The target is a subtilisin inhibitor domain-containing protein from Micromonosporaceae: MIRTSAAALATLAALLPAVDPAAAARPRRTELTVSYEAEAGYAAAVTLRCHPAGGAHPRKVKACRLLARVGGDPARLRPVPRMCTLEYAPITARITGRWHGRPLDWSRTFGNRCDMDRTTGVLTAF

The starting design was a 63-residue minibinder: QPTPLERAEKQIEYGEQHYEDFLKENGGKLSPEDEKKFREMFKHLREAYEKAKKEEEEKKKKQ

Co-folded model of the target and the binder:
């Protein structure tokens, strides 16, 4: 007469996330270069990342919000109704890279800095 | 590089575009003060244009 007690410890194998399904569902990254170049010879460029905000842009959080407001399409930017001087001093803004994984390559020449600033706002505030 | 006359022409062209854009942005109306500001700026641009035009004509006469 031998007693045998079998206590089965069912160790619940917790769901092992062997593959990160979020990698397939992740929003595509935003990584851009924002630049301007004046005919007078001055120029600047910064990197801008969004979601999360990053890069060298000094106003990166607000810059990302502005781009999101126009769905990542800089051609939809509307100028603030501000009177500029009529000086002709051309300056070209450019935004290149990817917005949510899609290519973005936009540029526009403005009549002067004031005209650029009232249109692109915080995006070129560097 | 643009000549002084070419620059003056571009300044007027830009000024006209900015006026039209600003007018549209303000619902097709500007205050009398804003209209006066534009009129004064265009006066200065036209004076600069006429000066550049005279200088170009004088250069042609010396040839």
């Amino acid at each position: 007469m031998i007693r045998t007690s079998a206590a089965a410890l069912a160790t619940l194998a917790a769901l092992l996330p062997a593959v990160d399904p979020a990698a397939a569902a992740r929003p595509r990254r935003t990584e851009l270069t924002v630049s301007y170049e004046a005919e007078a010879g001055y120029a600047a460029a910064v990197t801008l990342r969004c979601h999360p905000a990053g890069g060298a842009h000094p106003r990166k959080v607000k810059a990302c919000r502005l781009l999101a407001r126009v769905g990542g399409d800089p051609a939809r930017l509307r100028p603030v109704p501000r009177m500029c001087t009529l000086e002709y001093a051309p300056i070209t803004a450019r935004i290149t890279g990817r917005w949510h994984g899609r290519p973005l390559d936009w540029s526009r020449t403005f009549g002067n800095r004031c005209d650029m600033d009232r249109t692109t706002g915080v995006l070129t505030a560097f | 590089q643009p000549t002084p006359l070419e620059r003056a022409e571009k300044q007027i062209e830009y000024g006209e575009q900015h006026y039209e854009d600003f007018l549209k942005e303000n619902g097709g109306k500007l205050s009398p003060e804003d209209e006066k500001k534009f009129r004064e700026m265009f006066k200065h641009l036209r004076e600069a244009y006429e000066k550049a035009k005279k200088e170009e004509e004088e250069k042609k006469k010396k040839q």

The site consisted mostly of target loops. Binder helix 1 ran from target Tyr88 past Leu86 and Met83 to Pro79, also reaching Asp115 and Arg118 on a target helix. Binder helix 2 added contacts with target Met83 and Leu86. All structures and binding effects here were computed by a prediction model, not measured in a lab. Each mutant was made by swapping binder residues in the working design, meaning the best one so far.

## Glu25Met and Asp34Ser

Binder Glu25 lay against target Pro79 and formed a salt bridge with Arg118, while Asp34 on binder helix 2 touched target Met83. The pair was predicted to impair binding. The mutant could not be placed reliably on the target. Losing the salt bridge may have mattered, though neither swap was tested alone.

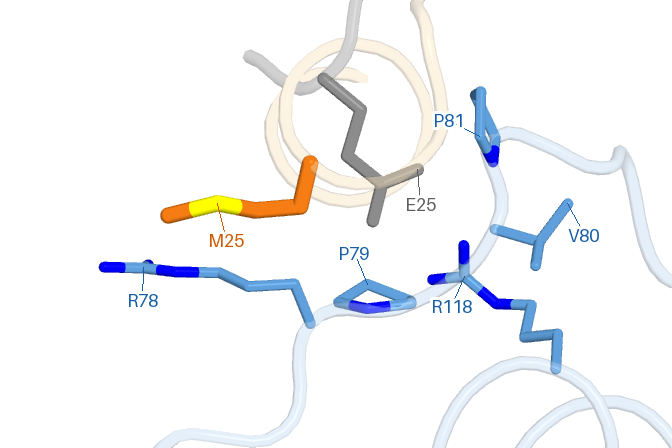
Glu25Met is overlaid on the earlier pose near target Pro79 and Arg118, with the old side chain gray, the new one orange and target residues blue. The close-ups each come from a single predicted structure, whose polar contacts are dashed; the text follows the consensus of the predictions, so the two can differ.

## Tyr14Gly and Phe22Met

On binder helix 1, Tyr14 contacted target Leu86, Tyr88, Gly111, Asn112 and Asp115, and Phe22 covered target Pro81, Arg82 and Met83. This mutant was a far poorer predicted binder, with no dependable pose. It lost two aromatic rings, and glycine may also have loosened the helix.

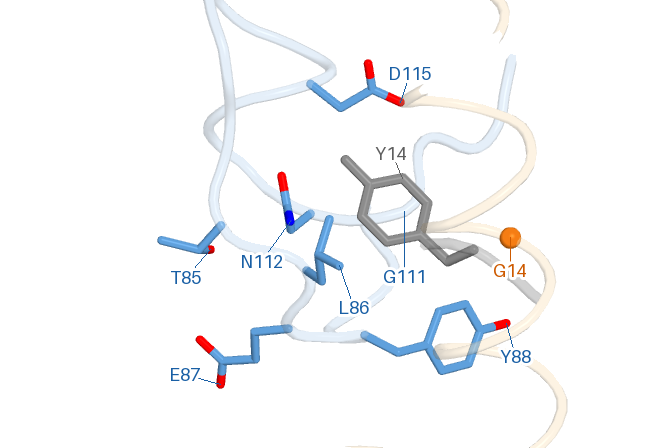
Tyr14Gly is superimposed on the earlier pose beside target Leu86, Tyr88 and Gly111.

## Tyr14Ser

This swap changed only binder Tyr14, which spanned the surface from target Tyr88 to Asp115. It was computed to be strongly unfavorable, and the binding geometry became uncertain. Serine keeps a hydroxyl, so the ring's bulk and reach were probably what was missed.

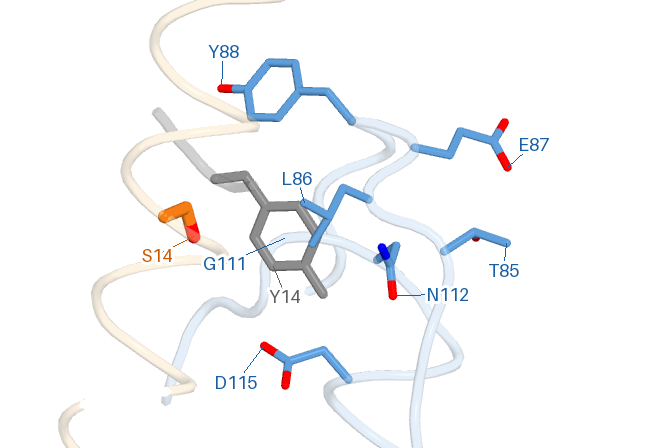
Tyr14Ser is shown among target Leu86, Tyr88, Asn112 and Asp115.

## Glu25Leu and Phe38Gln

Binder Glu25 had paired with target Arg118, and Phe38 on binder helix 2 had rested on target Met83. The mutant was less likely to bind, by the model, and lacked a convincing placement. Either the lost charge pair or the more polar neighbor for Met83 could have been responsible.

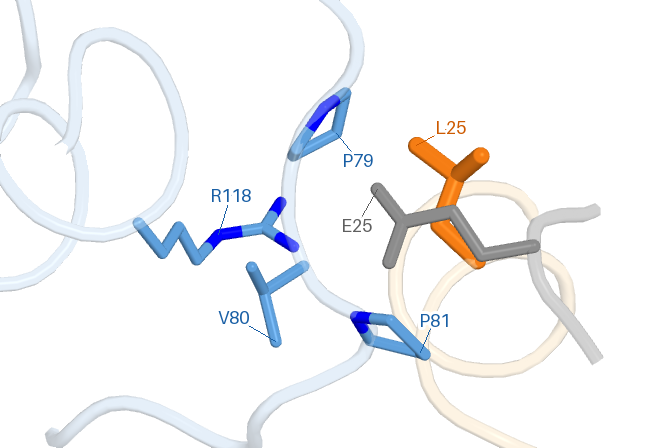
Glu25Leu is laid onto the earlier pose by target Pro79 and Arg118.

## Tyr14Asn and Gly15Ile

Next to binder Tyr14 and its broad contact patch, Gly15 only grazed target Leu86. Replacing both was predicted to impair binding severely. No trustworthy complex emerged. Losing the ring may have been enough, as with serine, so the isoleucine's effect remained unknown.

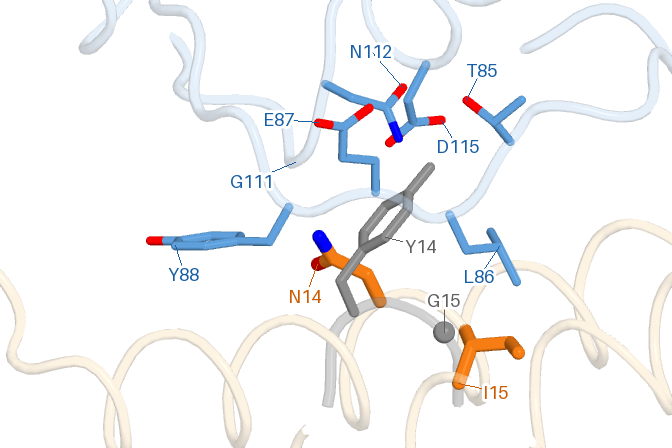
Tyr14Asn and Gly15Ile appear with target Leu86, Glu87 and Tyr88.

## Tyr14Leu and Asp21Gln

Binder Tyr14 leaned on target Leu86 and Tyr88, whereas binder Asp21 just brushed target Arg118. The result was a much poorer predicted binder whose position was unresolved. Hydrophobicity alone may not replace a flat ring, although the second swap clouded that inference.

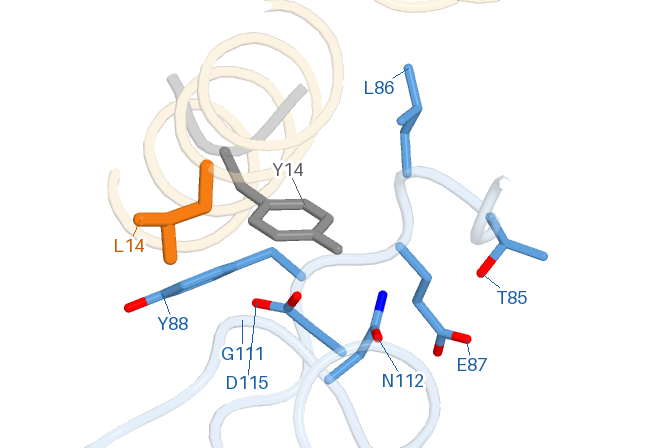
Tyr14Leu is overlaid on the earlier pose near target Leu86, Tyr88 and Asp115.

## Lys10Gln and Leu45Ala

Binder Lys10 lay along target Tyr88, and binder Leu45 met target Leu86. The combination was computed to be unfavorable and gave no reliable arrangement. Both replacements are shorter, which plausibly reduced nonpolar contact with those target side chains.

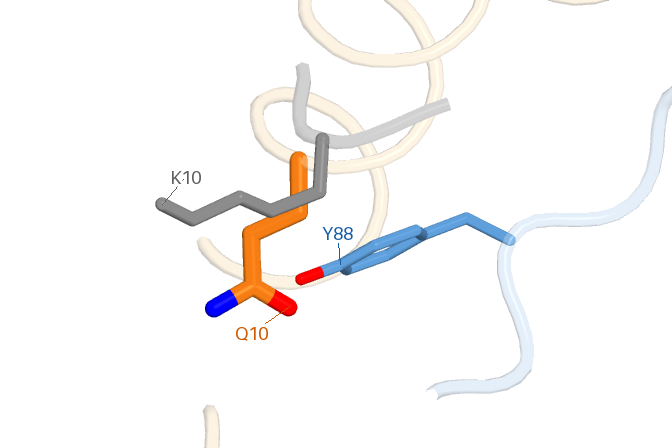
Lys10Gln is shown beside target Tyr88.

## His18Tyr

Binder His18, on helix 1, touched target Met83, Cys84, Leu86 and Arg118 and hydrogen-bonded to the Cys84 backbone. Tyrosine was predicted to improve binding, and this mutant became the working design.

Tyr18 hydrogen-bonded to the backbone of both target Arg82 and Cys84 and sat against Cys84, Leu86, Asp115 and Arg118. The larger ring probably filled the space between the target's loop and helix better. Nearby, binder Gln11 gained a hydrogen bond to the target Tyr88 backbone. Binder Gln11 and Tyr14 both reached target Glu87, while Tyr14 left target Asn112 and Asp115.

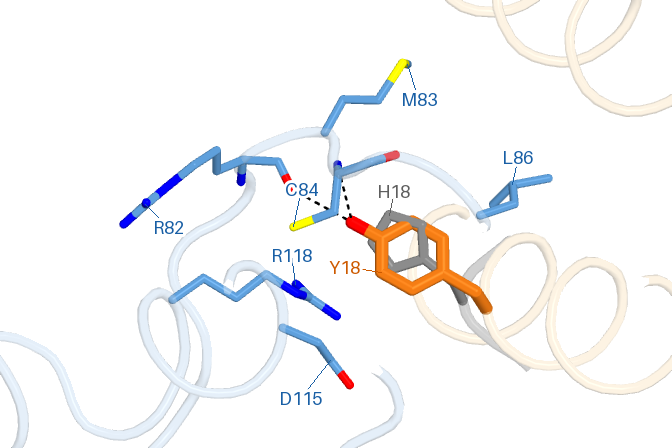
His18Tyr is shown among target Arg82, Cys84, Leu86, Asp115 and Arg118.

## Tyr14Ile and Tyr18Ser

Binder Tyr14 now touched target Leu86, Glu87, Tyr88 and Gly111, while binder Tyr18 bridged the target's loop and helix. By the model, the double mutant was far less likely to bind. It had no well-defined pose, probably because both central rings were gone.

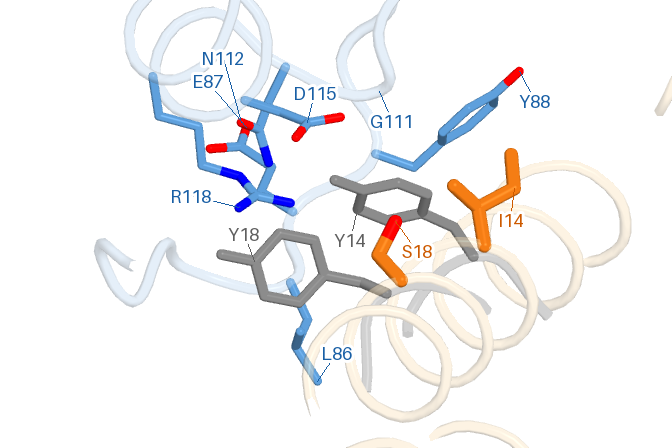
Tyr18Ser and Tyr14Ile are superimposed on the earlier pose near target Leu86, Tyr88 and Arg118.

## Phe22Asp and Asp34Ile

Binder Phe22 and Asp34 contacted target Met83 from different helices. Swapping both was computed to be highly unfavorable, leaving no contacts that could be trusted. Putting a carboxylate where a ring had covered methionine was a likely cost, though the isoleucine may have contributed.

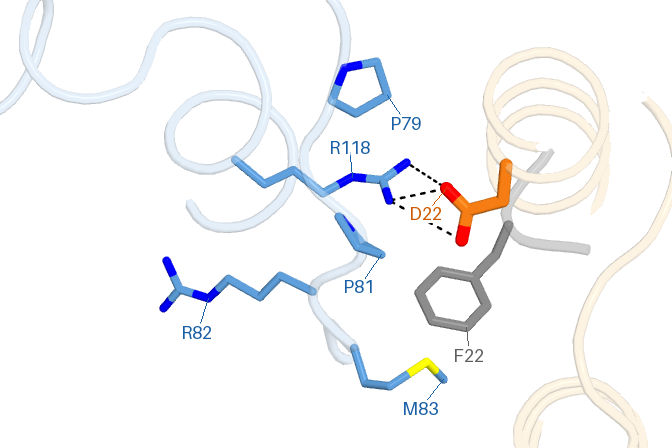
Phe22Asp appears beside target Pro81, Arg82 and Met83.

## Tyr14Phe and Gly15Tyr

Binder Tyr14 lay across target Leu86 through Tyr88, with binder Gly15 at the edge of Leu86. These swaps were predicted to impair binding greatly, and the mutant's placement was uncertain. A ring remained at position 14, so crowding at 15 was plausible, but the missing hydroxyl could not be excluded.

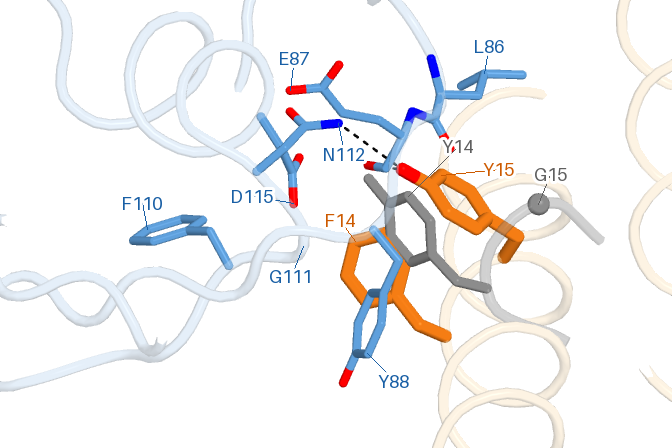
Tyr14Phe and Gly15Tyr are shown with target Leu86, Tyr88 and Gly111.

## Gln11Tyr and Gly15Val

Binder Gln11 touched target Glu87 and Tyr88, hydrogen-bonding to the latter's backbone, and binder Gly15 skimmed target Leu86. This was a far poorer predicted binder, with no credible pose despite retaining Tyr14. Added bulk at either position may have held helix 1 away from the target loop.

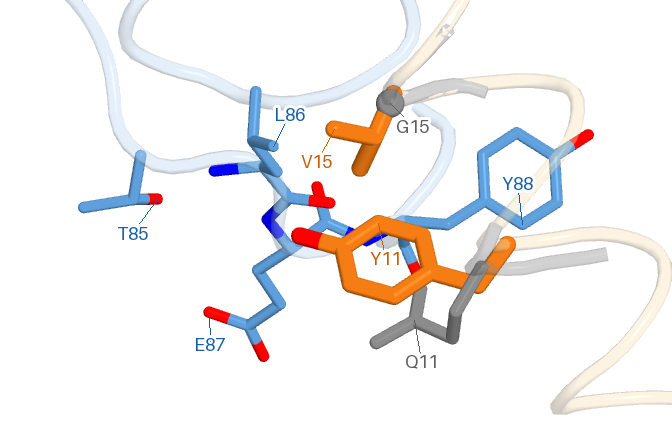
Gln11Tyr and Gly15Val are laid onto the earlier pose by target Leu86, Glu87 and Tyr88.

## Tyr18Lys

Binder Tyr18 supplied ring contacts and hydrogen bonds to the backbone of target Arg82 and Cys84. Lysine was computed to be unfavorable. It touched target Leu86 and formed a salt bridge with Asp115, but sat near the positive Arg118, and binder Glu25 lost contact with target Pro79. The new charge pair apparently could not offset the repulsion and the missing ring.

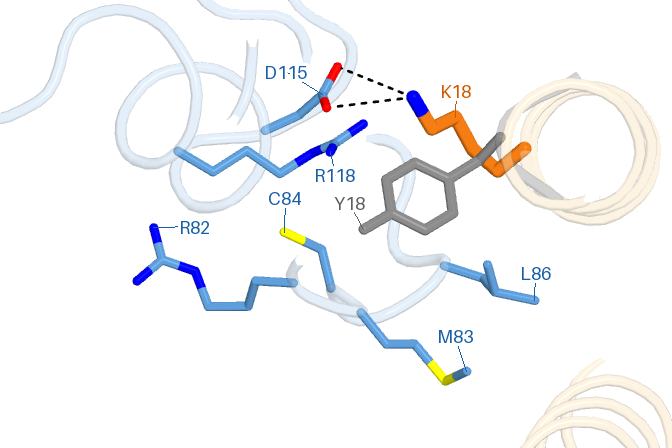
Tyr18Lys is shown near target Leu86, Asp115 and Arg118.

## Met41Gly

Met41 on binder helix 2 contacted target Met83 and Leu86. The mutant was less likely to bind, by the model. Gly41 made only marginal contact with Leu86, suggesting a cost from lost hydrophobic contact or a more flexible helix.

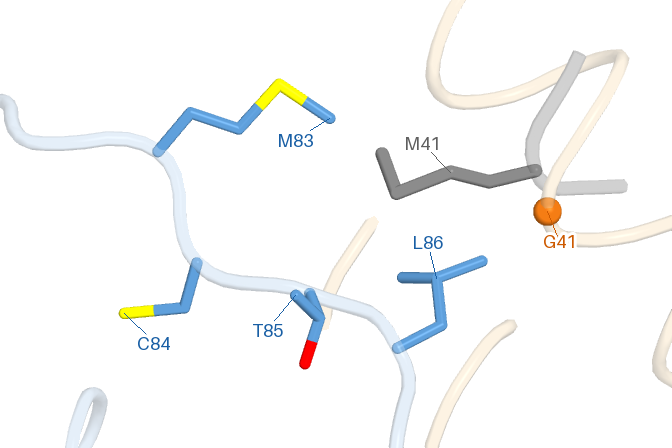
Met41Gly appears opposite target Met83 and Leu86.

## Gln11Ala and Met41Gly

Binder Gln11 engaged target Glu87 and Tyr88, and binder Met41 covered target Met83 and Leu86. Together the swaps were predicted to improve binding, and both entered the working design.

Ala11 still touched target Tyr88, without the hydrogen bond, and Gly41 hardly reached target Leu86. Binder Arg7 gained contact with target Tyr88, and binder Asp21 formed a salt bridge with target Arg108. Binder Tyr14 traded target Leu86 and Glu87 for Thr109, while binder Asp34 eased off target Met83. Since Met41Gly alone had been unfavorable, the credit pointed to alanine, at least in this pairing. Its small, helix-favoring side chain may have let helix 1 settle better against Tyr88.

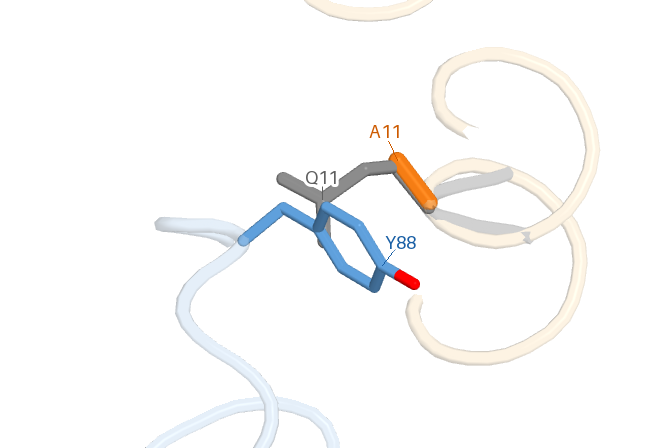
Gln11Ala is shown beside target Tyr88, with the old binder laid onto the new pose.

## Arg7His

Binder Arg7, early in helix 1, formed a salt bridge with target Glu39 and rested on Tyr88. Predicted binding was essentially unchanged, so the working design kept arginine. His7 hydrogen-bonded to Glu39 and still touched Tyr88, which seemed an adequate substitute, even though binder Asp21 lost its bridge to target Arg108.

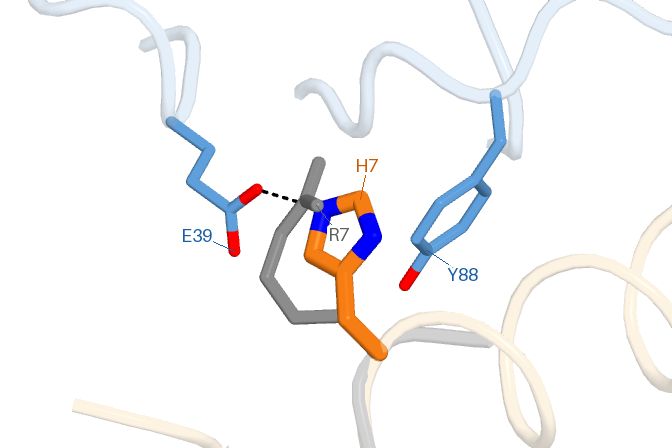
Arg7His appears with target Glu39 and Tyr88.

## Arg7Glu and Phe22Val

Binder Arg7 paired with target Glu39, while binder Phe22 lay on target Arg82 and Met83. The mutant was a much poorer predicted binder. Glu7 still touched target Tyr88 but brought a negative charge near Glu39. Val22 only brushed target Met83 and Arg118, and binder Lys37 lost its Met83 contact. Repulsion and looser packing could both have contributed.

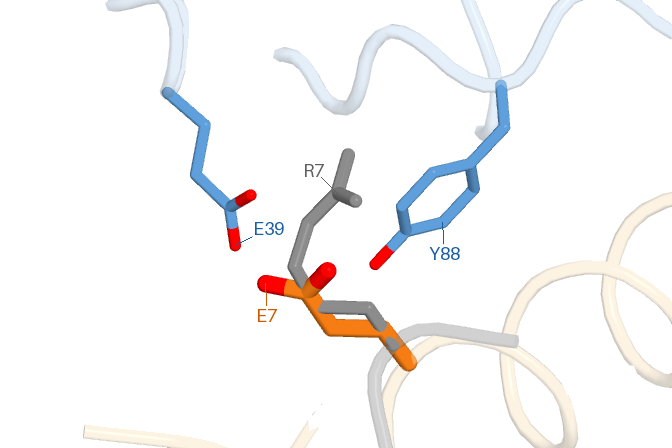
Arg7Glu is shown next to target Glu39 and Tyr88.

## Glu25Asn and Asp34Tyr

Binder Glu25 contacted target Pro79 and paired with Arg118, while binder Asp34 now scarcely reached target Met83. The swaps were computed to be unfavorable. Tyr34 settled against Met83, but Asn25 lacked the salt bridge and merely grazed Pro79. The loss at position 25 probably outweighed the added contact.

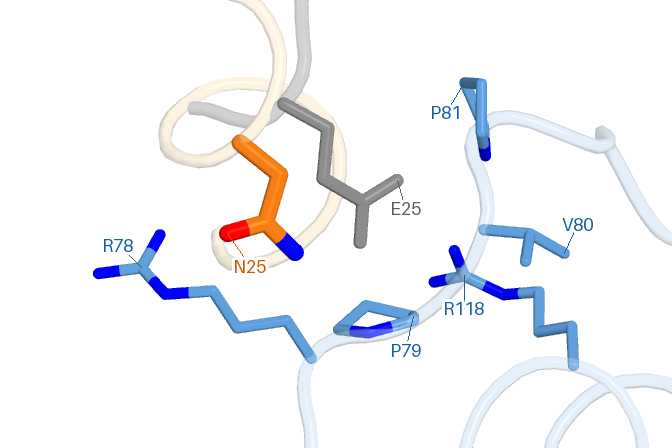
Glu25Asn appears near target Pro79 and Arg118.

## Pro2His and Tyr18Phe

Pro2, in the binder's opening loop, lightly touched target Glu39, and binder Tyr18 hydrogen-bonded to the backbone of target Arg82 and Cys84. This mutant was a better predicted binder, and both swaps were kept.

His2 made no consistent target contact. Phe18 nestled against target Met83, Cys84, Leu86, Asp115 and Arg118, and the bridge from binder Asp21 to target Arg108 disappeared. The tyrosine's hydrogen bonds thus looked dispensable. A better ring fit could explain the gain, but neither swap was isolated.

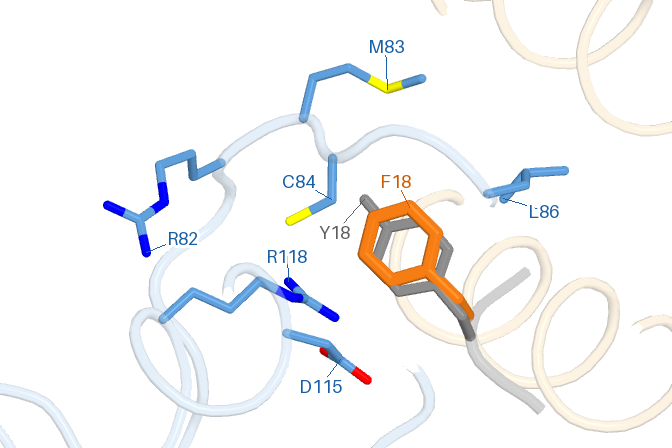
Tyr18Phe is shown among target Met83, Cys84, Leu86, Asp115 and Arg118.

## The final design and what the predictions favor

The best design carried Pro2His, Gln11Ala, His18Phe and Met41Gly, and was a far better predicted binder than the start, with a confidently modelled interface: QHTPLERAEKAIEYGEQFYEDFLKENGGKLSPEDEKKFREGFKHLREAYEKAKKEEEEKKKKQ

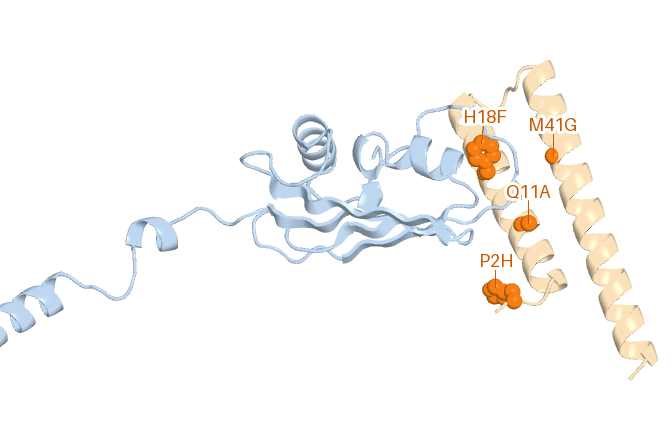
The whole final complex is shown with the target pale blue, the binder pale orange and side chains that differ from the start as orange spheres.

The predictions favored an aromatic stripe at binder positions 14, 18 and 22. Tyr14 covered target Tyr88 and Thr109 through Gly111, Phe18 sat between the target's Leu86 loop and Arg118 helix, and Phe22 covered target Pro81 through Met83. From binder helix 2, Lys37, Phe38, Phe42 and Leu45 offered nonpolar surface to the target's Met83 and Leu86 patch.

Around that core, the predictions favored an acid at binder position 25 for target Arg118, and arginine or histidine at 7 for target Glu39. Facing target Tyr88, the preferred design had Lys10 and a small Ala11. Gly41 was carried along but was unfavorable alone.

The changes to avoid, by the model, were removing any of the three rings and placing like charges beside target Glu39 or Arg118. Enlarging binder Gly15 or neutralizing Glu25 also always accompanied poorer predicted binding, although each was only tried alongside another swap.